Scientist: A tyrosine on a beta strand, with arginines and leucines nearby, marks this site on UPF0235 protein UT36_C0004G0022, from unclassified Candidatus Peregrinibacteria.

The target sequence is: MDKTIPRYYRLKVIPKSSTTELVEIMSDGTLKIRVAAPPEKGKANAELIKFLSNHFGVLKTAITIVSGKSEPLKLIRITK

The starting design, a helical minibinder of 69 residues, is: QNEENREIVKIFIELLIEIEKRMRDKENRDFVREQIELLEKLRDGEEVEEEMEIIITIVRIVLRIAANQ

Co-folded model of the target and the binder:
């Protein structure tokens, strides 16, 4: 039986930036990402998901914020 | 089996609690606390076997964080 193996990433998100980009991969594997959107009303999360969709070449619906929706340290799941 | 998996998750939760206690960085400690709470929810769910892959992956991520402090 074929099972999809999702990939998980810890992110450190910096909102209210001038650009949206991957800044670095920290030594513990955390992806540091600046986001060109304010943190309020899910705006930073929407911009983050758009960036991740383009970066990993997956649909936005393949990206789930597993924990930390309102926090800078987020756990993200990406599935096919 | 689900009951075996619940016992395994219990062990993982105890491990994460120990890691939380030794985490130097408050932001990382809070992150680990969030993962403990998630594991407790998944342990108490009906089909813990279906969640074992995410549980193991979370533990792996937390261990990597701890190893890099």
């Amino acid at each position: 039986m074929d099972k999809t193996i999702p990939r998980y990433y810890r992110l450190k998100v910096i909102p209210k930036s001038s650009t949206t980009e991957l800044v670095e991969i920290m030594s513990d594997g955390t992806l540091k990402i600046r986001v060109a959107a304010p943190p309020e009303k899910g705006k930073a999360n929407a911009e983050l998901i758009k960036f991740l969709s383009n970066h990993f070449g997956v649909l936005k619906t393949a990206i789930t914020i597993v924990s930390g929706k309102s926090e800078p340290l987020k756990l993200i799941r990406i599935t096919k | 089996q689900n009951e075996e998996n619940r016992e395994i998750v219990k062990i993982f939760i105890e491990l994460l609690i120990e890691i939380e206690k030794r985490m130097r960085d408050k932001e990382n400690r809070d992150f680990v606390r969030e993962q403990i709470e998630l594991l407790e929810k998944l342990r108490d769910g009906e089909e813990v076997e279906e969640e074992m892959e995410i549980i193991i992956t979370i533990v792996r991520i937390v261990l990597r964080i701890a190893a890099n402090q």

Colleague: Every structure here is a computed model of the two proteins together, and every binding outcome is a prediction, not a measurement.

Scientist: The binder's Glu53, on helix 3, only grazes target Pro6. Is the effect of E53K on affinity positive, negative or null?

Colleague: Strongly negative, as predicted, and the mutant has no reliable docked position. The charge reversal may be unwelcome on a target face rich in arginine and lysine, but the faint original contact doesn't explain so large a loss.

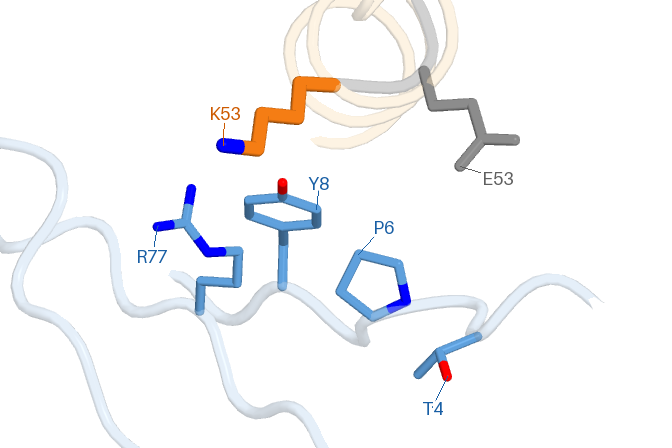
E53K is laid onto the parent's pose, with the old side chain gray, the new one orange, and target Thr4, Pro6, Tyr8 and Arg77 blue. In every panel, a dashed line is a polar contact in that particular model; only those that persist from model to model count as bonds in the text.

Scientist: In the binder, Leu16 on helix 1 has no steady target contact, while Gln35 on helix 2 hydrogen-bonds to target Ser67. Does L16A with Q35A damage the interface?

Colleague: Yes, predicted binding suffers badly, and no convincing complex forms. Alanine cannot make that side-chain hydrogen bond, and trimming Leu16 might loosen the binder's own fold. Either could be responsible.

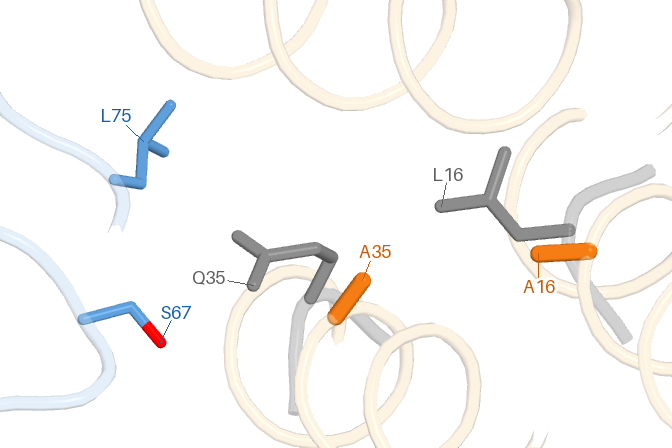
The L16A and Q35A mutant is shown with target Ser67 and Leu75.

Scientist: The binder's Phe31, on helix 2, rests against target Arg10, Leu73 and Leu75, and its Asn68, on helix 3, touches target Asp28. Could F31V with N68R boost binding?

Colleague: No, it is expected to reduce binding sharply, leaving the binder's placement uncertain. Valine is probably too small to cover the patch under the ring, though the new arginine may share the blame.

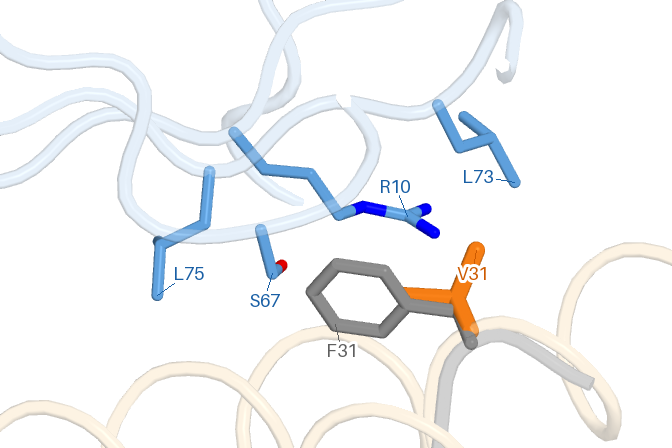
F31V is laid onto the parent's pose beside target Arg10, Ser67, Leu73 and Leu75.

Scientist: Arg64, on binder helix 3, lies against target Asp28 and hydrogen-bonds to its backbone. I need a binder at least as good as the parent sequence. Does R64F clear that bar?

Colleague: No, it is predicted to fall far short, with no clear binding mode. A phenyl ring offers neither a hydrogen-bond donor nor a positive charge, so it probably suits this acidic loop poorly.

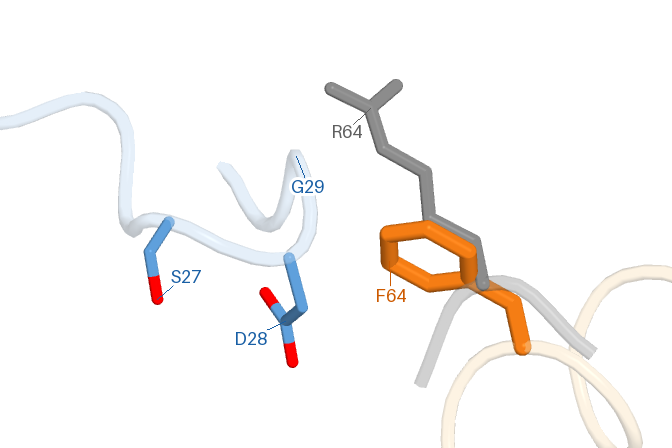
R64F is shown with target Ser27, Asp28 and Gly29.

Scientist: Ile54, also on binder helix 3, leans on target Tyr8. Can you help me understand how I54S affects recognition of the target?

Colleague: Predicted recognition improves, and this mutant becomes the parent sequence. Ser54 still touches Tyr8 and now hydrogen-bonds to it, while the binder's Ile58 gains contact with the same tyrosine. A small polar side chain may satisfy the tyrosine's hydroxyl while letting the helix settle closer.

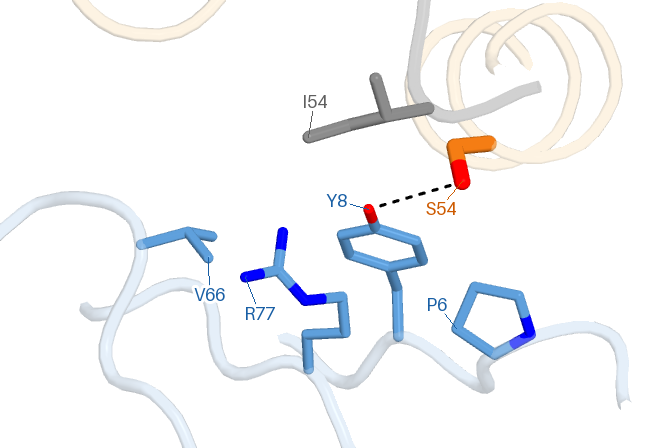
I54S is shown with target Pro6, Tyr8, Val66 and Arg77.

Scientist: The binder's Phe31 still covers target Arg10, Leu73 and Leu75. Is the effect of F31Q alone positive, negative or null?

Colleague: Very negative in the prediction, which yields no dependable complex. This isolates position 31: polar glutamine probably cannot replace a broad ring against two leucines and an arginine.

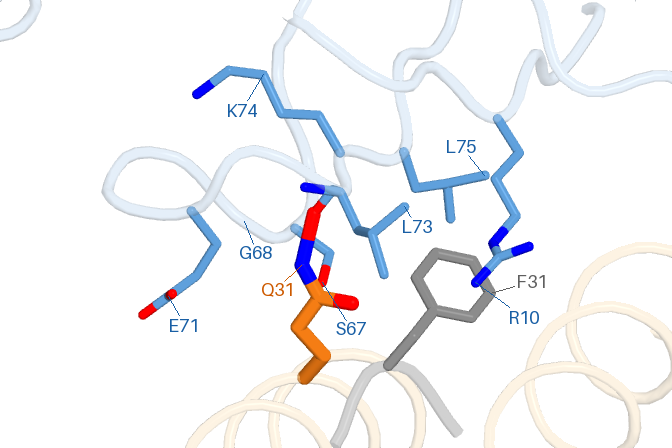
F31Q is shown with target residues including Arg10, Leu73 and Leu75.

Scientist: Q35Y replaces the binder glutamine that hydrogen-bonds to target Ser67. Can you tell me whether that damages the interface?

Colleague: Yes, modelled binding suffers greatly, and the binder finds no settled position. Tyrosine can hydrogen-bond too, but its rigid bulk may not fit where glutamine does. Both mutants lacking Gln35 fare badly, which suggests its contact matters.

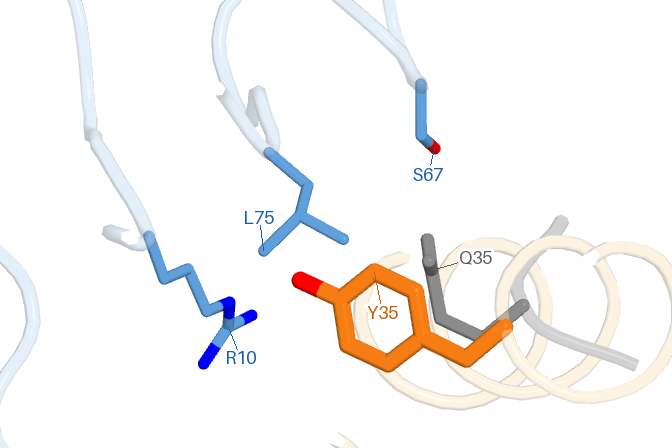
Q35Y is shown with target Arg10, Ser67 and Leu75.

Scientist: On binder helix 2, Asn28 hydrogen-bonds to target Arg10, and Glu34 to the backbone of target Gly68. Could N28R with E34H strengthen binding?

Colleague: No, predicted binding drops steeply, with no trustworthy arrangement of the pair. Placing an arginine beside target Arg10 plausibly causes repulsion, but its effect cannot be separated from the histidine's.

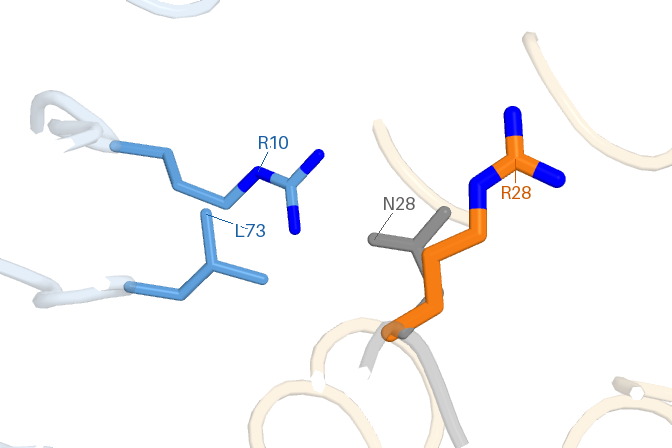
N28R is laid onto the parent's pose near target Arg10 and Leu73.

Scientist: E34P and S54D replace that same glutamate and the binder serine bonded to target Tyr8. Is this mutant at least as good as the parent sequence?

Colleague: Yes, it is predicted to surpass it, and both changes carry forward. Pro34 sits against target Ser67, and Asp54 touches Tyr8, here without the hydrogen bond. The binder's loop residues Glu49 and Glu50 gain salt bridges to target Arg77, while its Glu27 loses one to target Lys12.

The new bridges may drive the gain. Removing Glu34, which lies near target Glu71 in the starting design, might also ease repulsion. Neither change can take the credit alone.

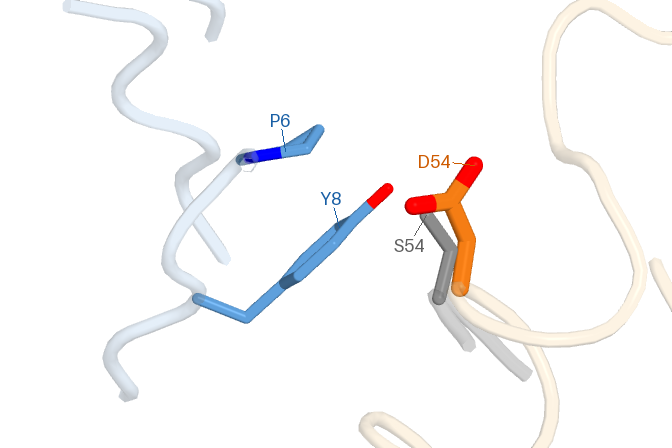
S54D is shown with target Pro6 and Tyr8.

Scientist: Thr57, on binder helix 3, also contacts target Tyr8. I wonder what T57Q does to recognition.

Colleague: Recognition improves in the model, so T57Q joins the parent sequence. Gln57 keeps the tyrosine contact and hydrogen-bonds to the backbone of target Pro6, probably thanks to its longer reach. The binder's Ile61 also picks up target Tyr9, and its Arg64 meets target Gly29.

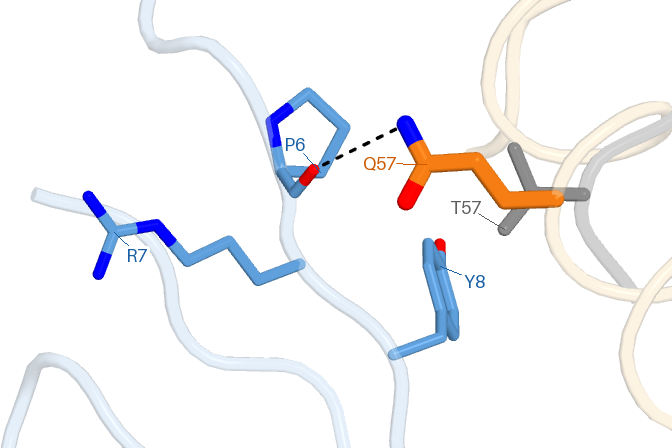
T57Q is shown with target Pro6, Arg7 and Tyr8.

Scientist: Further along that helix, Ile61 lies on target Tyr8 and Tyr9, and Ile65 on target Arg10 and Asp28. Is I61Q with I65W positive, negative or null for affinity?

Colleague: Negative by a wide predicted margin, without a credible docked structure. Glutamine may spoil a hydrophobic contact, tryptophan may be too large, or both.

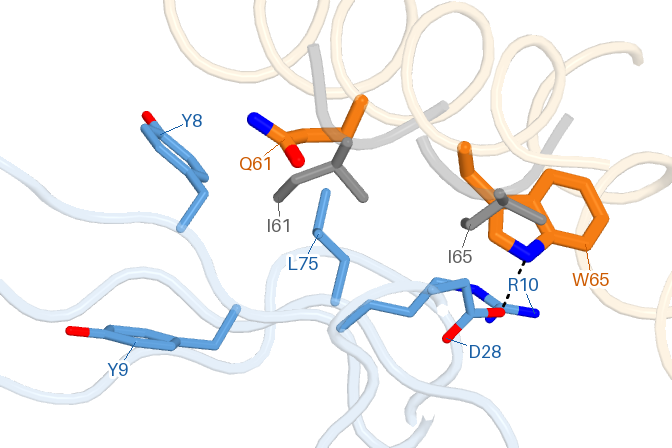
I61Q and I65W are shown with target Tyr8, Tyr9, Arg10, Asp28 and Leu75.

Scientist: F31L with I61M alters the binder's contacts with the Arg10, Leu73 and Leu75 patch and with the target's two adjacent tyrosines. Does that harm the interface?

Colleague: Yes, binding is expected to suffer severely, and no well-defined complex emerges. Both replacements are hydrophobic, so that property alone seems insufficient. Losing the ring would fit the other Phe31 results, although methionine may contribute.

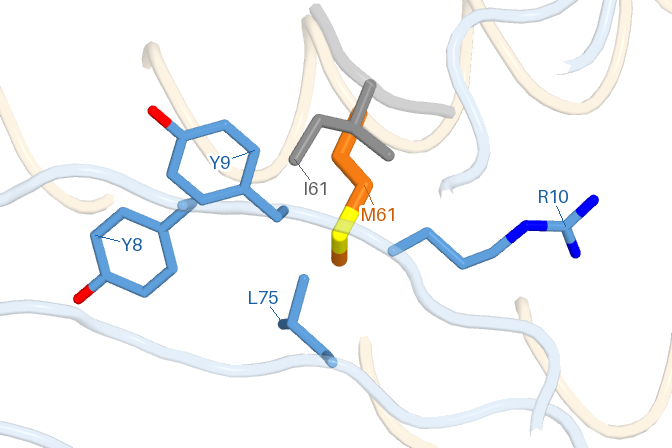
I61M is laid onto the parent's pose beside target Tyr8, Tyr9, Arg10 and Leu75.

Scientist: In the current parent sequence, Asp54 both touches and hydrogen-bonds to target Tyr8, and Ile61 contacts target Tyr8 and Tyr9. Could D54S with I61L boost binding?

Colleague: No, predicted binding stays about level, so the parent sequence stands. Ser54 keeps both interactions, while Leu61 shifts to target Tyr9 and Arg10. The binder's Glu50 gains packing and a hydrogen bond with Tyr8, its Glu49 presses against target Arg77, and its Arg64 leaves target Gly29. Both changes seem tolerated, unless their effects cancel.

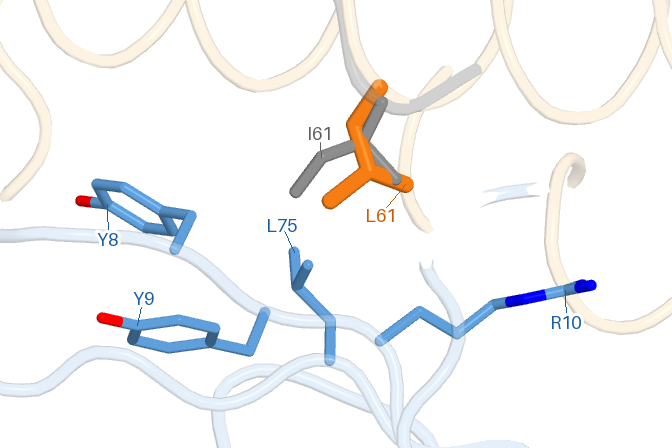
I61L is shown with target Tyr8, Tyr9, Arg10 and Leu75.

Scientist: Glu27, on binder helix 2, rests on target Leu73, and the binder's terminal Gln69 makes no lasting contact. Does E27A with Q69D meet the bar set by the parent sequence?

Colleague: Yes, it roughly matches it in the prediction, though it isn't kept. Ala27 just brushes Leu73, and Asp69 has no steady partner either. These positions probably contribute little.

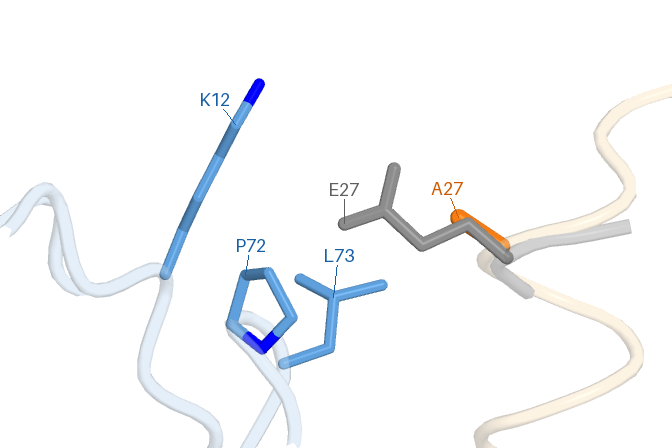
E27A is shown with target Lys12, Pro72 and Leu73.

Scientist: The binder's Asn68 touches target Asp28 from the end of helix 3. How does N68H affect recognition?

Colleague: Modelled recognition looks essentially the same, and Asn68 stays. His68 contacts target Ser27 and Asp28 and hydrogen-bonds to the Ser27 backbone, but the binder's Arg64 loses target Gly29. The gain and loss may offset each other, or a bond at the rim may be worth little against competing water.

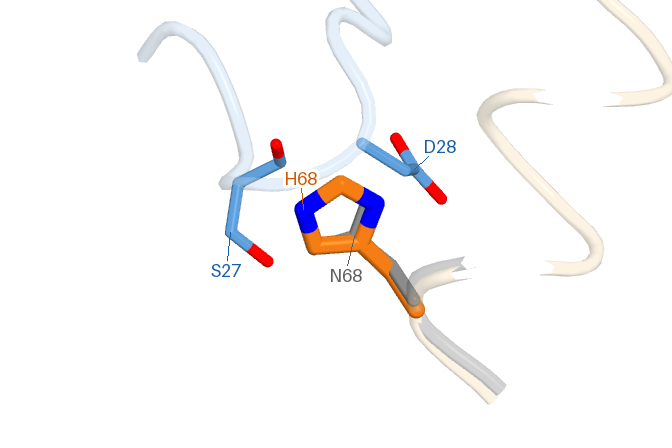
N68H is shown with target Ser27 and Asp28.

Scientist: Asp30, on binder helix 2, has no consistent target contact. Is the effect of D30K positive, negative or null?

Colleague: About null, as computed, so it isn't adopted. Lys30 only skims target Glu71, and the opposite charges probably meet too loosely to help.

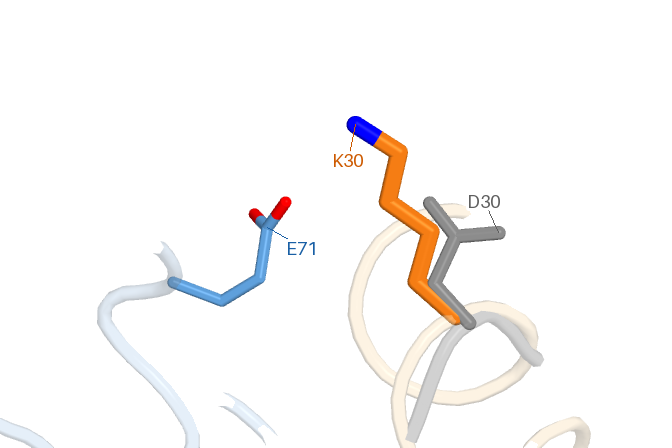
D30K is shown with target Glu71.

Scientist: Which design comes out best overall?

Colleague: The one carrying E34P, I54D and T57Q relative to the start. It is predicted to bind far better than the starting design, with a confidently modelled interface.

Its sequence is: QNEENREIVKIFIELLIEIEKRMRDKENRDFVRPQIELLEKLRDGEEVEEEMEDIIQIVRIVLRIAANQ

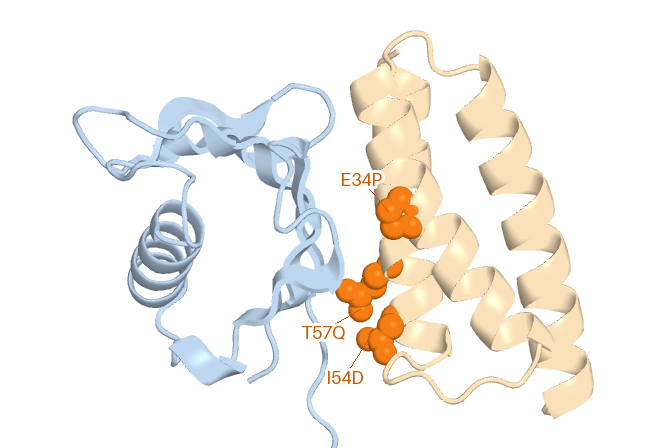
The whole final complex is shown with the target pale blue, the binder pale orange, and side chains that differ from the start as orange spheres.

Scientist: What does this target want from a binder?

Colleague: The predictions favor two helices laid across its strands. Helix 3 surrounds target Tyr8 with a small polar residue at 54, either serine or aspartate, a glutamine at 57 that reaches the Pro6 backbone, and aliphatic side chains at 58 and 61. The binder's Ile65 covers target Arg10, its Arg64 holds the Asp28 loop, and its glutamates at 49 and 50 pair with target Arg77.

On helix 2, they favor phenylalanine at 31 over target Arg10, Leu73 and Leu75, and glutamine at 35 for target Ser67. The binder's Asn28 and Pro34 also fit, though neither is tested alone. Positions 27, 30, 68 and 69 appear more forgiving.

The predictions argue against removing the ring at 31, putting aromatic residues at 35 or 64, or placing lysine at 53. Paired changes also cast doubt on arginine at 28, glutamine at 61 and tryptophan at 65.